# Nanobody design against a Vibrionaceae DUF3850 domain-containing protein

Target, the DUF3850 domain-containing protein: MNNFTLHEVKIQSVHFTEILAGRKTHEVRLNDRNYQVGDCLNLKEIDDNGDYTGQEMNSQITHVLEGGQYGLAEGWCVLSLANTTPMQGIRLIGYLRDRLQENCDCTEAAYPLIEKAGCTTDDAKRTVEAGRCWVDEANHFLKKIGEGVA

Starting nanobody, numbered sequentially along the chain: QVQLQQSGGGLVQAGGSLRLSCAASGRTLSTYLVGWFRQAPGKEREFVGGINFFRNYFTYADSVRGRFTISRDDAKATVYLQMNSLKPEDTAVYYCATALREGPVPDAENYEIWGQGTQVTVSS

Computed backbone of the complex, before any changes:
Amino acid sequence: MNNFTLHEVKIQSVHFTEILAGRKTHEVRLNDRNYQVGDCLNLKEIDDNGDYTGQEMNSQITHVLEGGQYGLAEGWCVLSLANTTPMQGIRLIGYLRDRLQENCDCTEAAYPLIEKAGCTTDDAKRTVEAGRCWVDEANHFLKKIGEGVA
Amino acid sequence: QVQLQQSGGGLVQAGGSLRLSCAASGRTLSTYLVGWFRQAPGKEREFVGGINFFRNYFTYADSVRGRFTISRDDAKATVYLQMNSLKPEDTAVYYCATALREGPVPDAENYEIWGQGTQVTVSS
């Protein structure tokens, strides 16, 4: 992110929770900050008494709808915010890939013990081969996502 | 098992800044929580700040809010604690920790893997 402004703003707990859940993807605000696409909101959660809870999050502005239209008063705006749900999914894929890789490594390390016990490793090897293919698919997907992010 | 390597501590004058690093060994930092904790001599360990990676939000203790900032570099599997406007009462051993399960960010019992600790000393 180059030449973008970070805007610190307060947000009530009920709205903070909805943004975290991915159900609320916008903010309606008086545009006294000259919000621009690409800028970041630092949303600081406050409780019903107006006291900070200590929780905060960052979200990038993806669109600004200016007031004076659609019943939105002049000087107000609607800020569209980047949806956090896709990033949660991307993080989950990385977590699962790492656990699958660990399982494959552990199973492979056990081949000598299986053979010493007089058993075949054929099923274990098929399972590891399938697991490593899925690790490769996950790596390919995550690389494509990283290349698409600026 | 993931190990956490900490760096960046030292001696600084009051009002100064330090940046602590917490790096995961051997792979990406694939975790639910990362927390920073500190312990001064003779005191209980206390929460400083943390991040829920899965839900992507931060939590700071009141004593450091506005002065300390947590950031992440996923490519380096590293989490940073930027400490500004340091005070003598910030003197402590600082620990980073990770949790593989979701839970309250400030609760130390949720964290399974702990860094070795980094001494931060703030002189008056």

All structures and outcomes here are computational predictions, with no assay behind them.

## CDR2 and the surface around target Arg91

In trial 1, the sequence containing N56K and Y57K is predicted to bind more loosely than the starting design, our initial reference. In CDR2, binder Asn56 rests against target Arg91, and binder Tyr57 against target Leu20 and Gln55. The variant has no reliable pose. Lysine plausibly suits neither site, bringing positive charge beside both an arginine and a hydrophobic leucine.

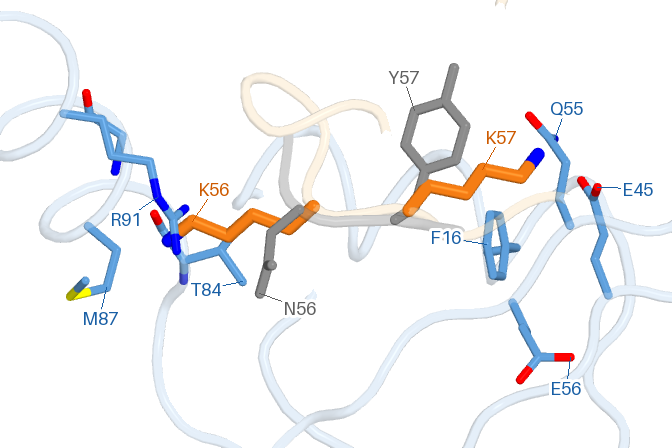
N56K and Y57K overlaid on the earlier pose near target Phe16, Gln55 and Arg91, with old side chains gray, new ones orange and target residues blue. Only one of the repeated predictions is pictured each time, with dashes for its possible hydrogen bonds; a bond that most other predictions lack is treated as absent in the text.

Against the reference, trial 2's F54I and L100Y likely lose on predicted binding. Binder Phe54 lies against Gln88 and Leu92 on a target helix, while CDR3's Leu100 grazes target Tyr95. Branching close to the backbone at 54 or extra bulk at 100 could interfere, but no dependable complex emerges to tell us.

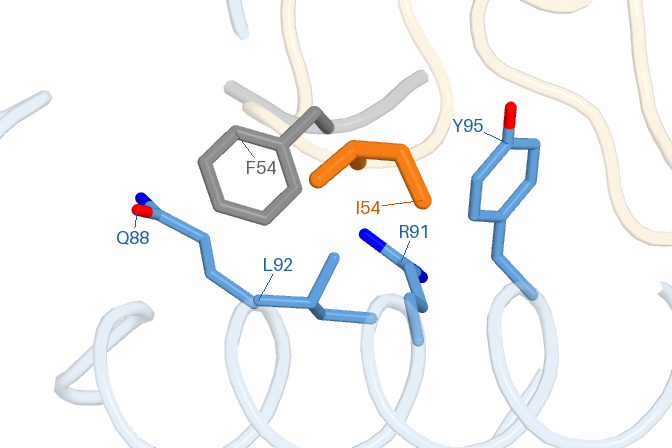
F54I beside target Gln88, Arg91, Leu92 and Tyr95.

Relative to the reference, trial 3's F54L, Y57L and R101E probably bind worse, according to the model. Leucines replace the rings facing target Leu92 and Leu20, and the charge reverses at CDR3's Arg101, which has no consistent target contact. The pose becomes uncertain, and no single replacement can be blamed.

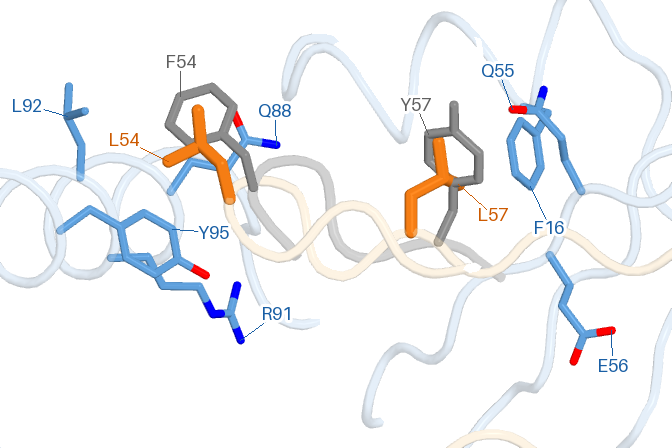
F54L and Y57L with target Phe16, Gln55, Arg91 and Leu92.

The outcome of T28V and N56R in trial 4 is a predicted loss of binding. Valine lacks the hydroxyl that lets CDR1's Thr28 hydrogen-bond to target Arg97, and binder Arg56 puts another positive charge beside target Arg91. Repulsion is a reasonable guess, though the variant cannot be placed with confidence.

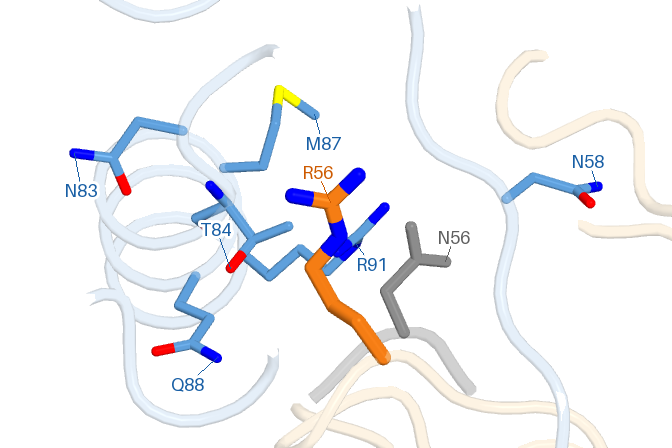
N56R overlaid on the earlier pose near target Met87, Gln88 and Arg91.

Trial 5's T31V and N56D variant is a keeper: it is predicted to bind better and becomes the reference. Binder Asp56 keeps asparagine's packing against target Arg91 and adds a salt bridge. CDR1's Val31 brushes target Tyr95, where threonine made no lasting contact. Backbone hydrogen bonds also appear from binder Ser30 to target Arg99 and from binder Phe54 to target Arg91. Charge complementarity would fit the lysine and arginine results, although Val31 may contribute.

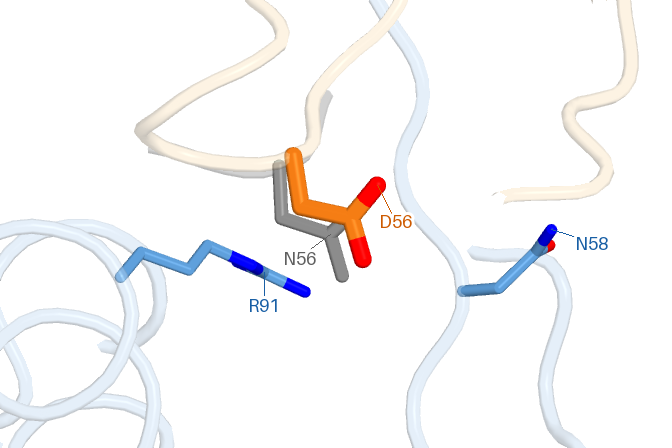
N56D with target Asn58 and Arg91.

## Binder Ser30 and the target strand at Glu56

Trial 6's S30V and F58T variant is a far weaker predicted binder than the reference. Binder Ser30 sits against target Tyr95 and Asp98, hydrogen-bonding to the latter in a way valine's side chain cannot. Binder Phe58 pairs backbones with target Glu56 and packs against it. Threonine could keep that pairing but offers less surface. No credible pose remains to separate these effects.

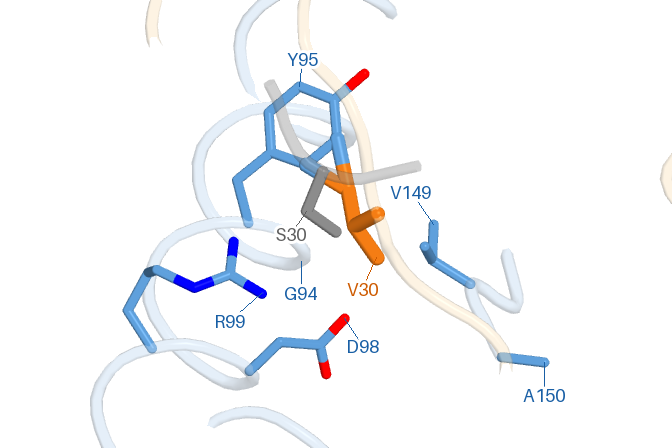
S30V with target Tyr95, Asp98 and Arg99.

In trial 7, the sequence containing R27L, S30D and F58Q is expected to bind far more loosely. Binder Arg27 only skims target Asp105, so the other sites look more important. Binder Asp30 would face the like charge of target Asp98, and Gln58 removes the ring against target Glu56. These are inferences, since the placement is unreliable.

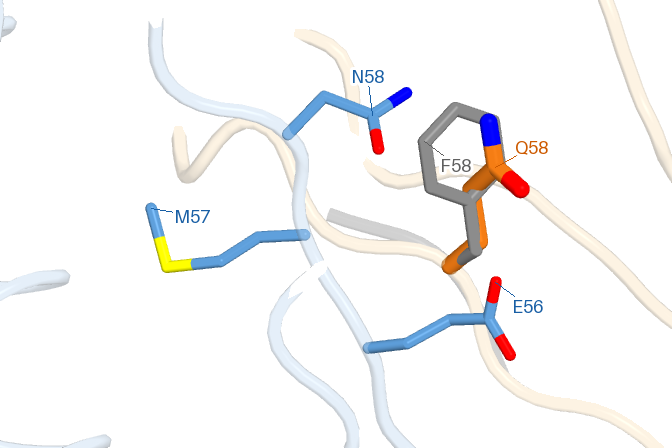
F58Q overlaid on the earlier pose beside target Glu56, Met57 and Asn58.

## The target helix from Gln88 to Arg99

Against the reference, trial 8's F53E and F54Y likely lose heavily on predicted binding. Binder Phe53 has only a glancing contact with target Arg91, while binder Phe54 covers target Gln88, Arg91 and Leu92. The variant finds no convincing pose. Adding a charge and a hydroxyl may be costly beside this partly hydrophobic surface, even with an arginine nearby.

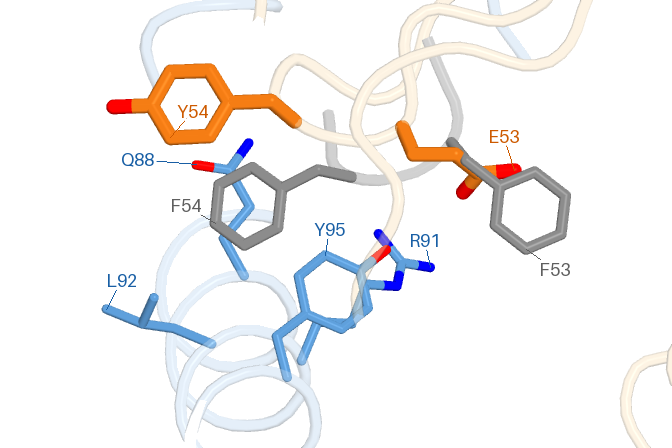
F53E and F54Y overlaid on the earlier pose at target Gln88, Arg91, Leu92 and Tyr95.

Relative to the reference, trial 9's F53L and F54L probably bind better in the model, and both carry forward. Binder Leu53 lightly touches target Arg91 and now Tyr95. Binder Leu54 retains phenylalanine's packing partners and adds target Tyr95, though its backbone hydrogen bond to Arg91 is absent here. Flexible nonpolar side chains may fit this helix well. Since F54L was also in trial 3, its context evidently matters.

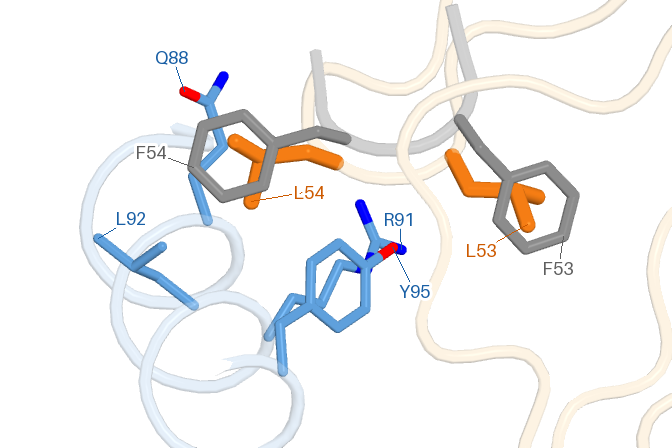
F53L and F54L against target Gln88, Arg91, Leu92 and Tyr95.

The outcome of L29R and A108P in trial 10 is a large predicted loss of binding. CDR1's Leu29 just reaches target Tyr95, CDR3's Ala108 has no stable contact, and the variant has no trustworthy pose. Such sparse contacts explain little, although either replacement could disturb its loop.

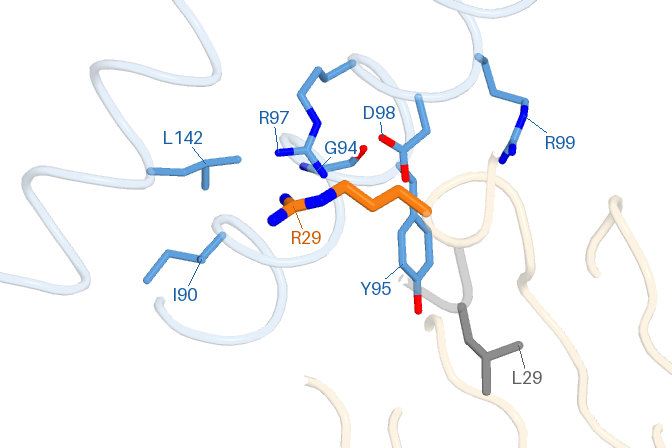
L29R overlaid on the earlier pose near target Tyr95, Arg97, Asp98 and Arg99.

## Binder position 57 and the patch at target Leu20

Trial 11's R27A, Y32S and Y57F variant is one to drop, with far worse predicted binding. In the current reference, binder Arg27 forms a salt bridge with target Glu102, which alanine cannot make. Serine removes the binder ring that grazes target Leu92, and binder Phe57 lacks tyrosine's hydroxyl near target Leu20 and Gln55. With the pose unresolved, the cause stays open.

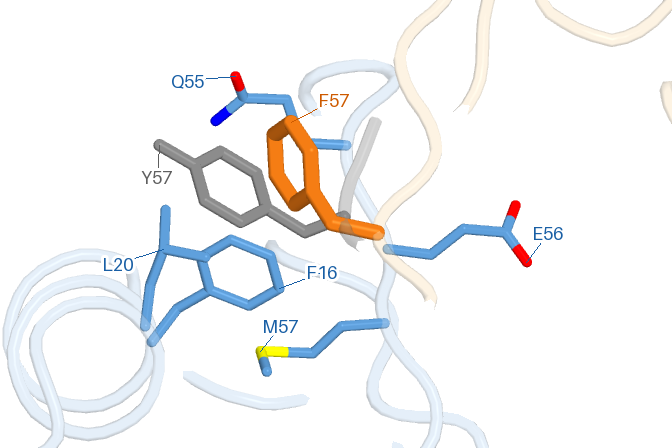
Y57F with target Phe16, Leu20 and Gln55.

Trial 12's L33I, Y57L and E109R variant is a stronger predicted binder than the reference, and replaces it. Binder Leu57 keeps tyrosine's contacts with target Leu20 and Gln55 and also reaches Phe16, while binder Arg55 now leans on target Leu20. Binder positions 33 and 109 make no persistent contact before or after. A better hydrophobic fit at 57 is the visible explanation, but indirect help from the others is possible, and Y57L was also in trial 3.

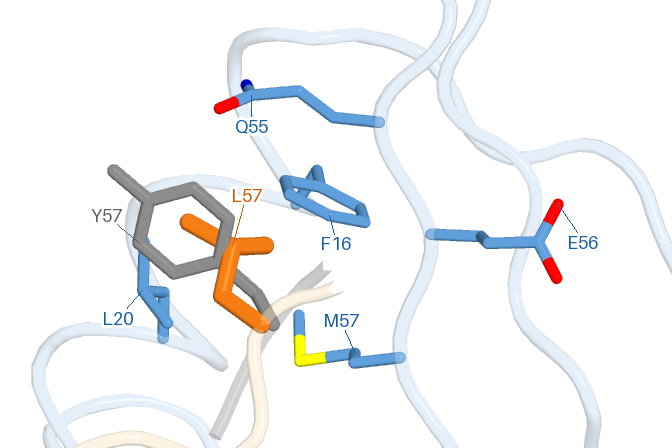
Y57L against target Phe16, Leu20 and Gln55.

## Binder Leu100 and the CDR1 and CDR2 contacts

In trial 13, the sequence containing L54F, L100T and A108P is predicted to bind more loosely. In this reference, binder Leu54 has regained the backbone hydrogen bond to target Arg91 and no longer packs against Tyr95. Phenylalanine keeps its contacts and adds Tyr95. Binder Thr100 skims target Arg99 as leucine does, and position 108 still has no steady contact. However, binder Phe58 stops packing against target Glu56, which may outweigh the local gain.

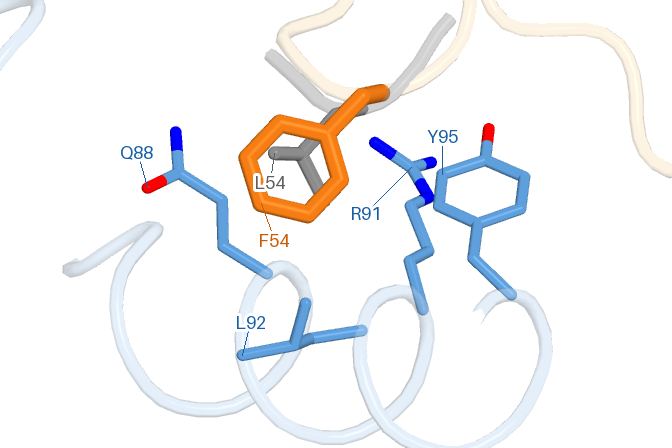
L54F with target Gln88, Arg91, Leu92 and Tyr95.

Against the reference, trial 14's L54Y and L100I likely lose on predicted binding. Binder Tyr54 still meets target Gln88 and Leu92 but gives up both the packing and the backbone hydrogen bond at Arg91. Binder Ile100 trades a faint contact with target Arg99 for a backbone hydrogen bond to Tyr95, apparently too little to compensate.

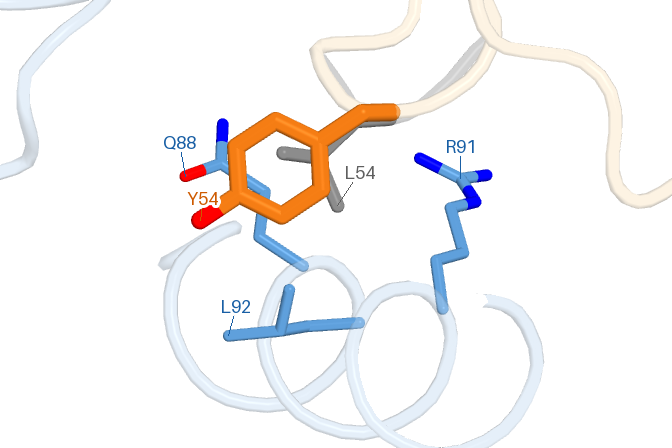
L54Y with target Gln88, Arg91 and Leu92.

Relative to the reference, trial 15's S30T, L57A and L100R probably bind far worse, as modelled. Binder Thr30 still hydrogen-bonds to target Asp98 and packs against Tyr95, but loses the backbone bond to Arg99. Binder Ala57 keeps only target Leu20, giving up Phe16 and Gln55. Binder Arg100 gains a salt bridge to target Glu102 while pressing against the like-charged Arg99, and binder Phe58 again loses its packing on target Glu56. Thinner packing and repulsion plausibly outweigh the new bridge.

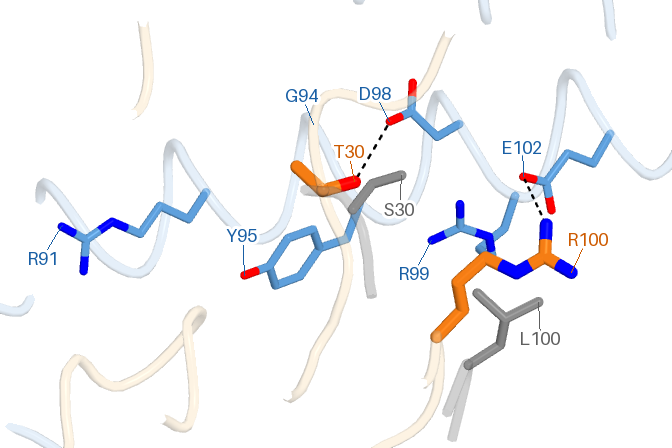
S30T and L100R with target Tyr95, Asp98, Arg99 and Glu102.

## What this target wants

The best design comes from trial 12 and carries T31V, L33I, F53L, F54L, N56D, Y57L and E109R. Its predicted binding is far better than the starting design's, with moderate confidence in the interface.

Final nanobody: QVQLQQSGGGLVQAGGSLRLSCAASGRTLSVYIVGWFRQAPGKEREFVGGINLLRDLFTYADSVRGRFTISRDDAKATVYLQMNSLKPEDTAVYYCATALREGPVPDARNYEIWGQGTQVTVSS

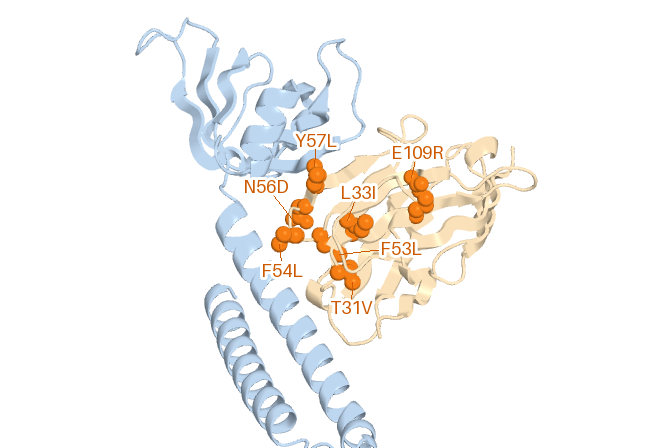
The final complex, with the target pale blue, the binder pale orange and side chains that differ from the start as orange spheres.

The predictions favor an interface carried mainly by CDR2, though every trial combines replacements, so individual preferences are inferred. The binder does best with aspartate at 56 for target Arg91, leucines at 53 and 54 along that helix, and leucine at 57 against target Phe16, Leu20 and Gln55.

They also favor keeping the binder's small hydroxyl residues, Thr28 and Ser30, which both hydrogen-bond to target Asp98 in the final model. Binder Phe58 and framework Tyr60 pair backbones with target Glu56 and Gly54 respectively, and both rings pack against Glu56. Framework Arg65 rests on target Tyr52, while framework Arg72 remains an untested like charge near target Arg91.

On the binder, the predictions argue against positive charge at 56, tyrosine at 54, lysine or alanine at 57, and replacing Ser30 or Phe58. New CDR3 contacts bring no predicted gain here when CDR2 packing is lost alongside them.